Single replacements in a minibinder against SCO1

The target is protein SCO1 from Gammaproteobacteria, a member of a family known for handling copper. The sequence used may be just one domain of the protein.

Target sequence: MPLKLLVIAAVCLLTACQPQPWRTTDVSGRLPDLDFTLVDTRGHVRRGADFRGKVTLLFTGFTHCPALCPATLARLATVLESLEADPKAVQVLFVSLDPERDTPEVLAAYVRRFGPWFVGLTGDRDQLDALTKRYFLGYRKEREGRDYDVIHSDIILIFDRQGRARLLARSKTPLEDLQADLERLLAE

The starting binder, a 67-residue minibinder: PPPPRTIAEYAERLQELVEAGDDEGADQAMAAFREAYERGRLISVPGDDESWERLFQLAISFLEASR

The two are predicted to dock like this:
Amino acid sequence: MPLKLLVIAAVCLLTACQPQPWRTTDVSGRLPDLDFTLVDTRGHVRRGADFRGKVTLLFTGFTHCPALCPATLARLATVLESLEADPKAVQVLFVSLDPERDTPEVLAAYVRRFGPWFVGLTGDRDQLDALTKRYFLGYRKEREGRDYDVIHSDIILIFDRQGRARLLARSKTPLEDLQADLERLLAE
Amino acid sequence: PPPPRTIAEYAERLQELVEAGDDEGADQAMAAFREAYERGRLISVPGDDESWERLFQLAISFLEASR
């Protein structure tokens, strides 16, 4: 076999063994480990370390969000269904920024509609501010008469089983990109 | 220059580092902001709500652009 053919074959094998680039944004080493103190829908205090052992998606929102939150959660459920993902291996933390309206019962019912991977969390203002400042997740309330709306980030943060921040996606990230990257994280 | 003390100063510093192509410096500025916030070292000034939004948009855009 000519030497040039052997060299071409070796180069092809080496390039085929290289890790593929992530399809979403690789934030490894650039955002801190999953950490917070919040309250779940049963009233228990939960810390970020409690969620280690699973690939974890973190998304902030609120149940009165008319379109973005339910569309995002439904898209995540579609990806996890397509992967036939085990709820013991992957979870989605939906953190409500609106604890006054998102009571434990309301929040529990809301996340249950999207599937078994979803966990509802909220907290007081200081706890929510600590989370949103830690991860650069902007939000604010806008008064509208006797009611209000919440402006919030469309960012989805993705953590590995050790709680290390790995990926950043958005609500409109193509589903095939989320699916490919989540499948890859689950195989680690 | 002296270290940033306000949200607006952190946003300005991050913008300067990103524009200079100093990705390591930009990542260090984001970590420094988190530490300053967590240790209660930020000075509150008028206009902070807009500065929070600016800082967060800049940080996220930097992460997406620099991968």
């Amino acid at each position: 076999m000519p030497l040039k053919l052997l060299v071409i074959a070796a180069v092809c094998l080496l390039t085929a063994c290289q890790p593929q680039p992530w399809r979403t944004t690789d934030v490894s080493g650039r955002l801190p480990d999953l950490d917070f103190t919040l309250v779940d829908t049963r009233g228990h205090v939960r810390r970020g370390a409690d969620f280690r052992g699973k690939v974890t998606l973190l998304f902030t929102g609120f149940t009165h969000c008319p379109a973005l939150c339910p569309a995002t959660l439904a898209r995540l459920a579609t990806v996890l269904e397509s992967l036939e993902a085990d709820p013991k291996a992957v979870q989605v933390l939906f953190v409500s920024l609106d604890p006054e309206r998102d009571t434990p019962e309301v929040l529990a019912a809301y996340v249950r509609r999207f599937g078994p991977w979803f966990v509802g969390l909220t907290g007081d203002r200081d706890q929510l501010d600590a989370l949103t400042k830690r991860y650069f997740l902007g939000y604010r309330k806008e008064r509208e008469g006797r009611d209000y709306d919440v402006i919030h980030s469309d960012i989805i943060l993705i953590f590995d089983r050790q709680g290390r921040a790995r990926l950043l996606a958005r609500s409109k990230t193509p589903l095939e990109d989320l699916q490919a990257d989540l499948e890859r994280l689950l195989a680690e | 220059p002296p270290p940033p003390r306000t949200i607006a100063e952190y946003a300005e510093r991050l913008q300067e580092l990103v524009e200079a192509g100093d990705d390591e410096g930009a990542d260090q500025a984001m970590a420094a902001f988190r530490e300053a916030y967590e240790r209660g070292r930020l000075i509150s000034v008028p206009g902070d709500d807009e500065s929070w939004e600016r800082l967060f948009q800049l940080a996220i855009s930097f992460l997406e652009a620099s991968r």

The site spans a helical stretch of the target from Asp126 to Tyr135, the following loop with Phe136, Leu137 and Gly138, and another loop running from Thr25 to Pro32. Strands contribute Arg140, Ile155, Leu168 and Arg170. The binder faces this mixed hydrophobic and charged surface with its second and third helices. All structures here, and every verdict on whether binding rises, falls or holds, come from computation rather than measurement. The starting design is the first lead.

Predicted affinity after Ala59Leu in the binder's third helix is sharply reduced. Both side chains touch target Phe136, but in the mutant, binder Asp27 and Arg34 lose their packing against target Arg30 and Arg134, while binder Met30 picks up Arg30. There is probably too little room for leucine, forcing the neighbors to adjust.

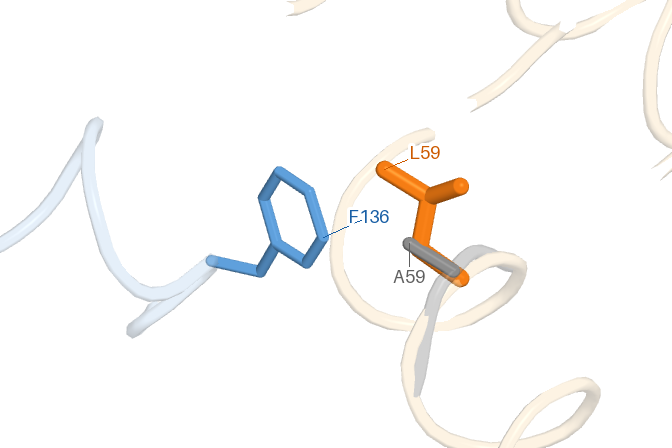
Ala59Leu beside target Phe136, with the old side chain gray, the new one orange and target residues blue, as in all the close-ups. Here and below, any dashes link polar atoms that lie close in one sampled model; the description keeps to bonds found in a majority of the models.

Met30Phe, in the second helix, likely makes a poorer binder than the current lead. The ring meets target Phe136 as methionine did, binder Leu55 joins it there, and binder Arg34 gains a hydrogen bond to the backbone of target Arg134. These additions do not pay off, perhaps because a rigid ring fits less well than a flexible chain.

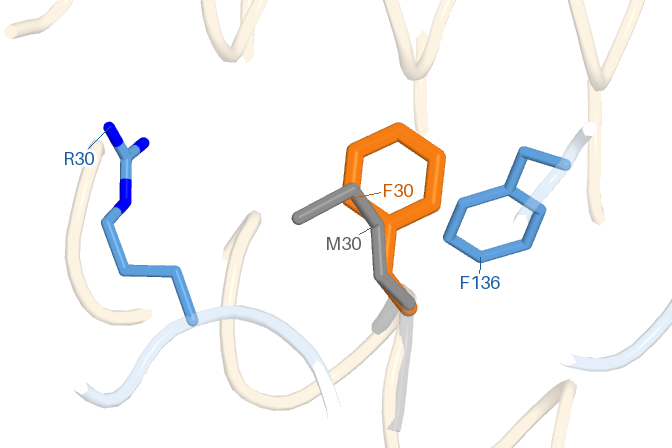
Met30Phe with target Arg30 and Phe136.

Ser66Glu, in the binder's terminal loop, seems to leave affinity intact in the model. Serine's hydrogen bond to target Arg30 disappears, glutamate finds no lasting partner, and binder Arg67 leaves target Thr25. These tail contacts appear to count for little. The lead keeps serine.

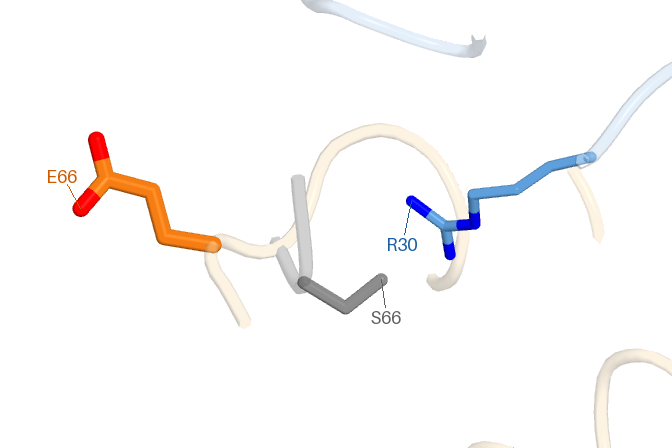
Ser66Glu with target Arg30.

Met30Leu is a predicted loss for binding. Leucine still touches target Phe136, and the backbone of binder Leu63 gains a hydrogen bond to target Arg30. The contacts do not explain the loss, but hydrophobicity alone is evidently not enough here.

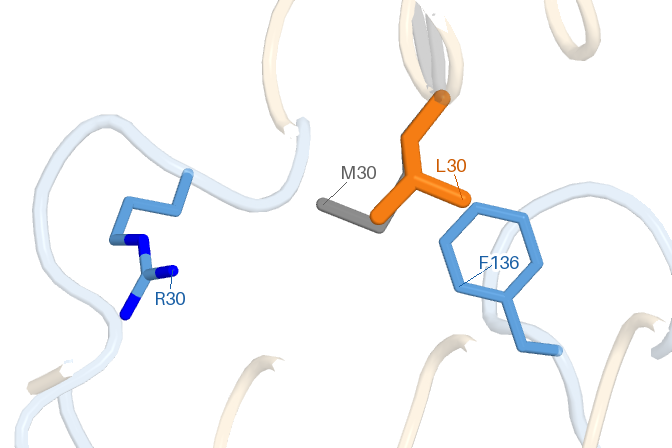
Met30Leu with target Arg30 and Phe136.

Against the current lead, the Ile60Trp mutant loses on computed affinity. In the third helix, isoleucine rests on target Phe136 and Ile155. Tryptophan keeps both, reaches target Leu31, Leu157 and Leu168, and hydrogen-bonds to the Phe136 backbone. Touching more residues does not guarantee a better fit, and the indole may crowd this hydrophobic patch.

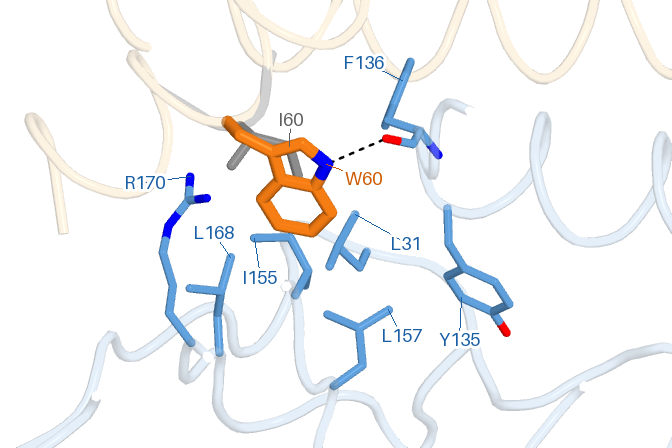
Ile60Trp among target Leu31, Tyr135, Phe136, Ile155, Leu157, Leu168 and Arg170.

Modelled affinity after Glu53Gly is essentially unchanged. This third-helix glutamate forms a salt bridge with target Arg140, which glycine cannot replace. Ion pairs often yield little because both partners interact well with water, and that may apply here. The lead stays as it is.

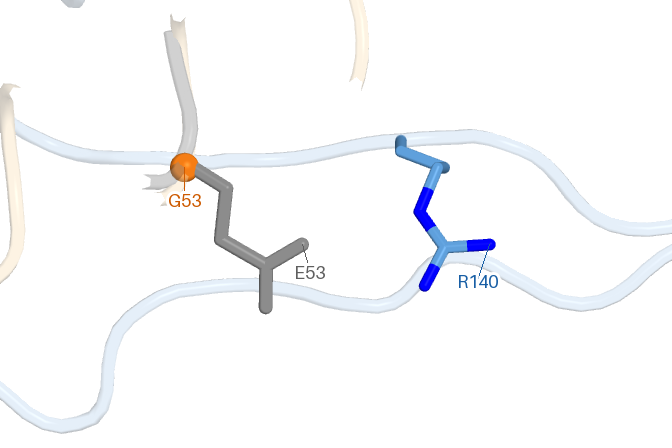
Glu53Gly with target Arg140.

Asp27Gln, in the second helix, is likely on par with the current lead in predicted binding. Glutamine still lies against target Arg30 but gives up the salt bridge, and binder Arg67 loses touch with target Thr25. The negative charge looks optional, though the replacement earns no place in the lead.

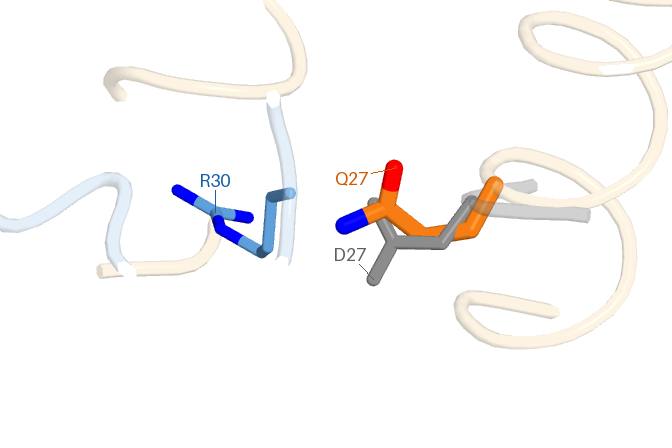
Asp27Gln with target Arg30.

Met30Gln seems to diminish computed affinity. Glutamine is close to methionine in length and keeps the contact with target Phe136, but it brings a polar amide to an aromatic surface. With phenylalanine and leucine also falling short, the position probably needs methionine's combination of flexibility and nonpolar character.

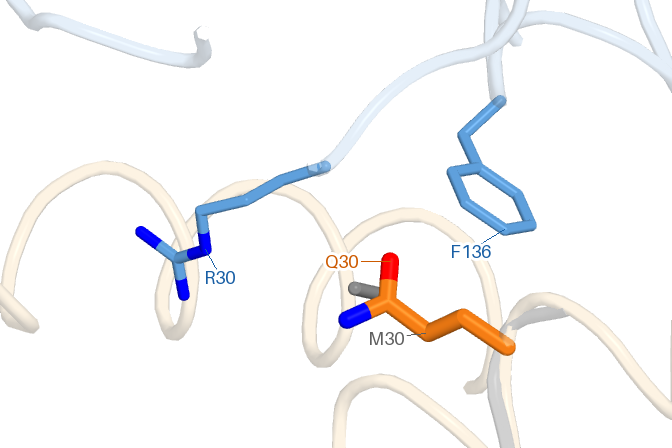
Met30Gln with target Arg30 and Phe136.

Gln28Arg is predicted to be binding-neutral. Neither side chain at this second-helix position holds a persistent contact with the target, so the added charge has little to act on. Binder Arg67 again lets go of target Thr25 at no evident cost. Glutamine stays.

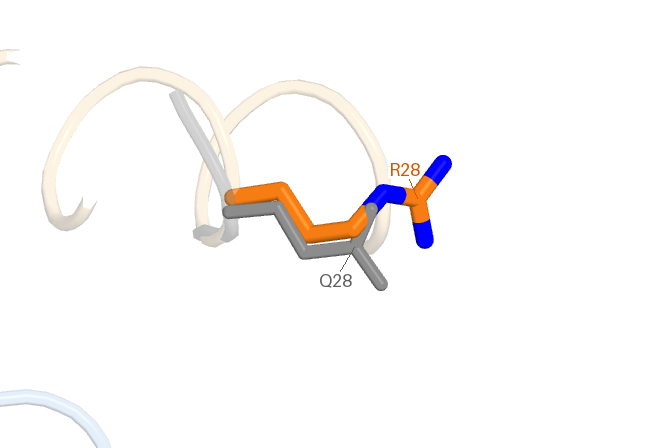
Gln28Arg, with no target residue near enough to be drawn.

Against the current lead, the Glu53Ser mutant ties on predicted affinity. Like glycine, serine drops the salt bridge to target Arg140 and makes no stable contact in its place. This strengthens the case that the bridge is dispensable, although the lead retains glutamate.

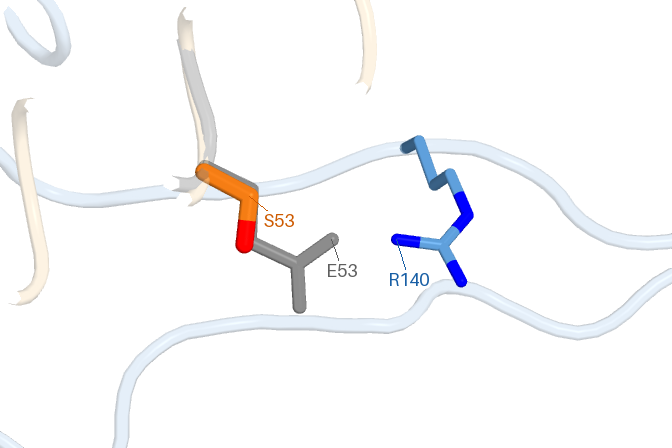
Glu53Ser with target Arg140.

Computed affinity after Leu63Trp is reduced. Leucine, late in the third helix, nestles against target Val27, Arg30 and Leu31. Tryptophan trades Val27 for target Phe136, while binder Ile60 loses Phe136 and binder Arg34 loses its packing on target Arg134. The large ring appears to disturb packing that was already in place.

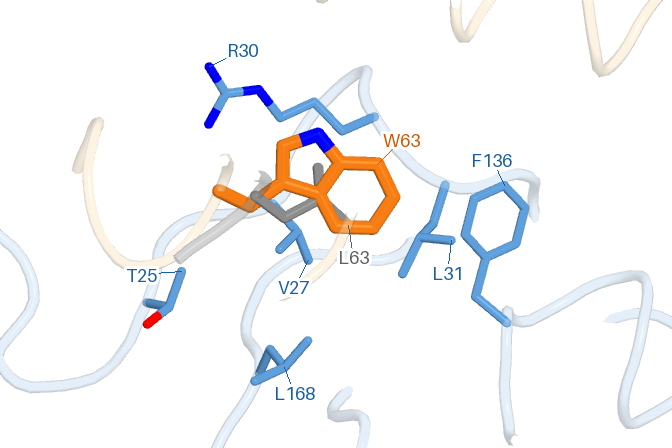
Leu63Trp among target Thr25, Val27, Arg30, Leu31, Phe136 and Leu168.

Arg34Val, in the second helix, likely makes a better binder than the current lead, by prediction. Arginine lay against target Pro32 and Arg134. Valine keeps Arg134 and exchanges Pro32 for Phe136, while binder Arg67 leaves target Thr25. The benefit plausibly comes from removing a positive charge next to a target arginine and adding nonpolar cover for Phe136. This mutant becomes the lead.

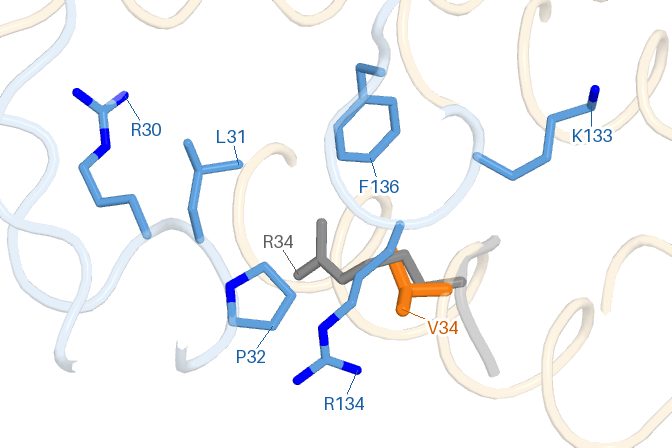
Arg34Val among target Arg30, Leu31, Pro32, Lys133, Arg134 and Phe136.

Leu63Glu seems to diminish modelled affinity severely. The mutant cannot be placed reliably on the target, so its contacts are unknown. A carboxylate is presumably a poor match for target Val27 and Leu31, even with Arg30 close by.

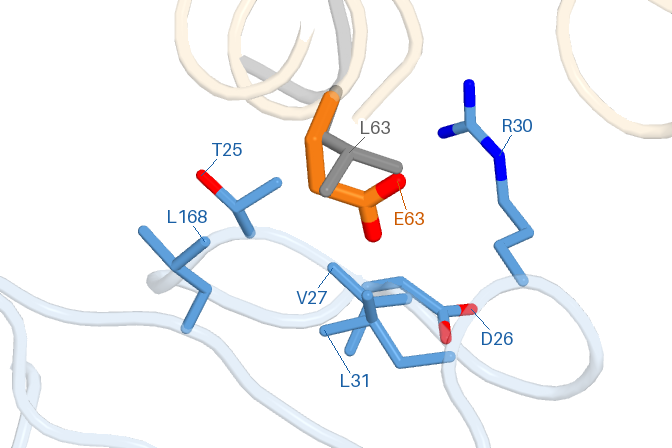
Leu63Glu overlaid on the earlier design's pose, with target Thr25, Asp26, Val27, Arg30, Leu31 and Leu168.

Trp52Gln, in the third helix, is a predicted gain for binding. Tryptophan only leans on target Lys133, whereas glutamine both lies against it and forms a hydrogen bond. Binder Phe33 now reaches Lys133 and binder Tyr37 reaches target Ala130, though binder Phe56 loses target Gly138. Removing the bulky indole may let the second helix settle against the target helix. The lead now carries Arg34Val/Trp52Gln.

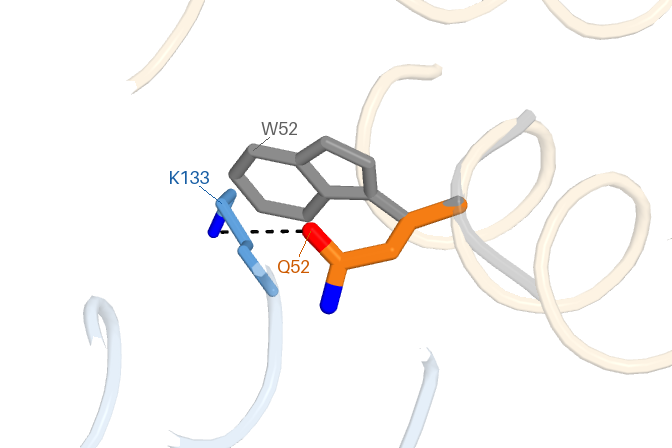
Trp52Gln with target Lys133.

Against the current lead, the Leu63Ile mutant loses heavily on predicted affinity. Isoleucine keeps target Arg30 and Leu31 and adds a backbone hydrogen bond to Arg30, but it misses target Val27, and binder Asp27 stops packing against Arg30. Since the two side chains are isomers, shape is the likely issue. Tryptophan also missed Val27, suggesting that leucine's reach to that residue matters.

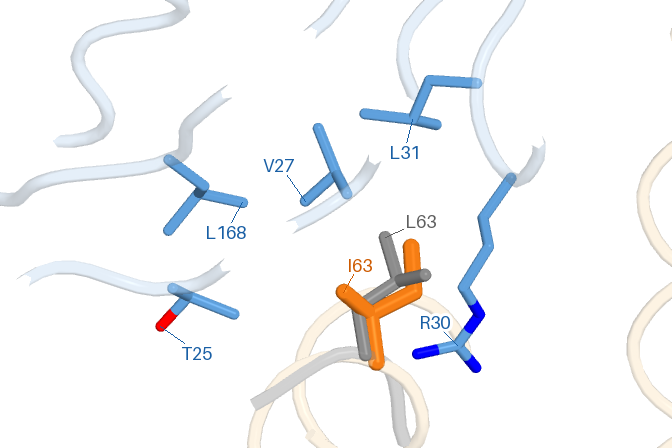
Leu63Ile among target Thr25, Val27, Arg30, Leu31 and Leu168.

Predicted affinity after Phe62Val is about unchanged. This third-helix phenylalanine only grazes target Arg30. In the mutant, the backbones of binder Val62 and Leu63 hydrogen-bond to that arginine, binder Phe56 regains target Gly138, and target Leu168 swaps binder Ile60 for Leu63. The ring seems to matter little to the interface, and the lead stands.

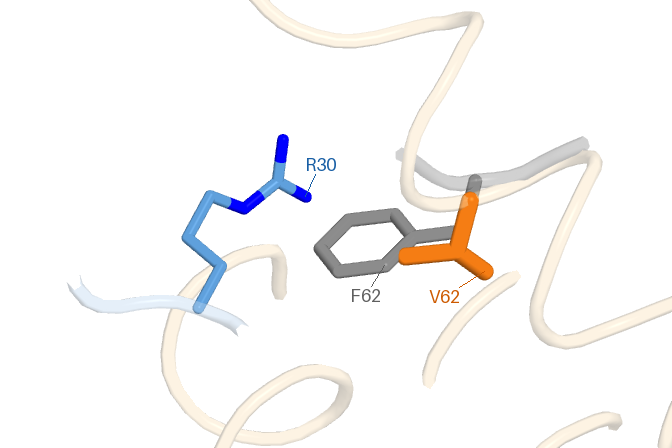
Phe62Val with target Arg30.

Glu64Tyr, near the end of the third helix, likely makes a far poorer binder than the current lead in the model. Glutamate lies on target Leu168 and forms a salt bridge with target Arg170. Tyrosine merely rests against Arg170, the binder shifts on the target, and binder Ile60 also loses Leu168. This ion pair may help fix the pose, although the added bulk could share the blame.

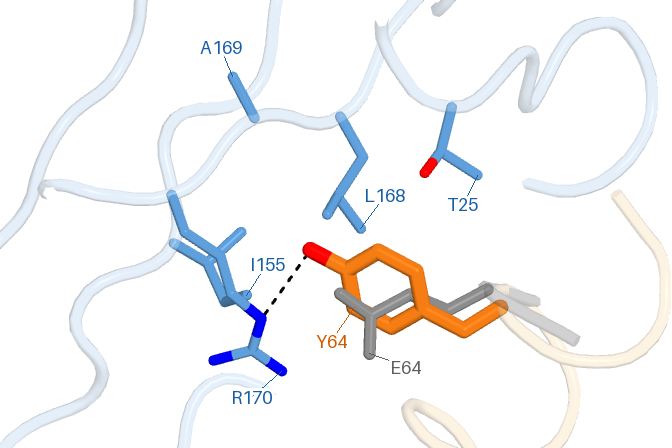
Glu64Tyr among target Thr25, Ile155, Leu168, Ala169 and Arg170.

Gln52Tyr seems to leave computed affinity intact. Tyrosine stays against target Lys133 without the hydrogen bond, while binder Tyr37 loses target Ala130 and binder Phe56 loses target Thr132. The tie suggests that the earlier gain owes more to removing tryptophan than to any one new contact. Glutamine stays.

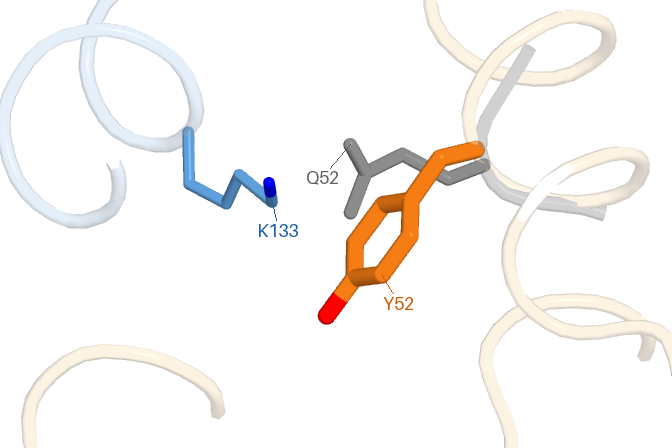
Gln52Tyr with target Lys133.

The best design overall is Arg34Val/Trp52Gln, which has a confidently modelled interface and is predicted to bind better than the starting design.

Its sequence: PPPPRTIAEYAERLQELVEAGDDEGADQAMAAFVEAYERGRLISVPGDDESQERLFQLAISFLEASR

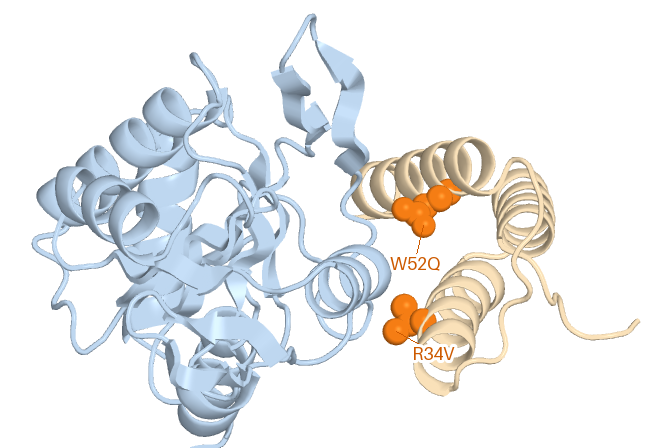
The final complex, with the target pale blue, the binder pale orange and the side chains that differ from the start as orange spheres.

The predictions favor a binder that surrounds target Phe136 with closely fitted nonpolar side chains: flexible methionine at 30, valine at 34, small alanine at 59 and isoleucine at 60. Binder Phe33 and Phe56 complete this cluster but are untested. The models also favor leucine at 63, against target Val27 and Leu31, and glutamate at 64, paired with target Arg170. Beside target Lys133, position 52 does better with glutamine or tyrosine than with tryptophan. Binder positions 27, 28, 53, 62 and 66 tolerate the replacements tried, so not every salt bridge or hydrogen bond needs preserving. The features to avoid, by these predictions, are extra bulk at 59, 60 or 63, a charge or beta-branching at 63, a ring, branch or amide at 30, tyrosine at 64, and arginine at 34 next to target Arg134.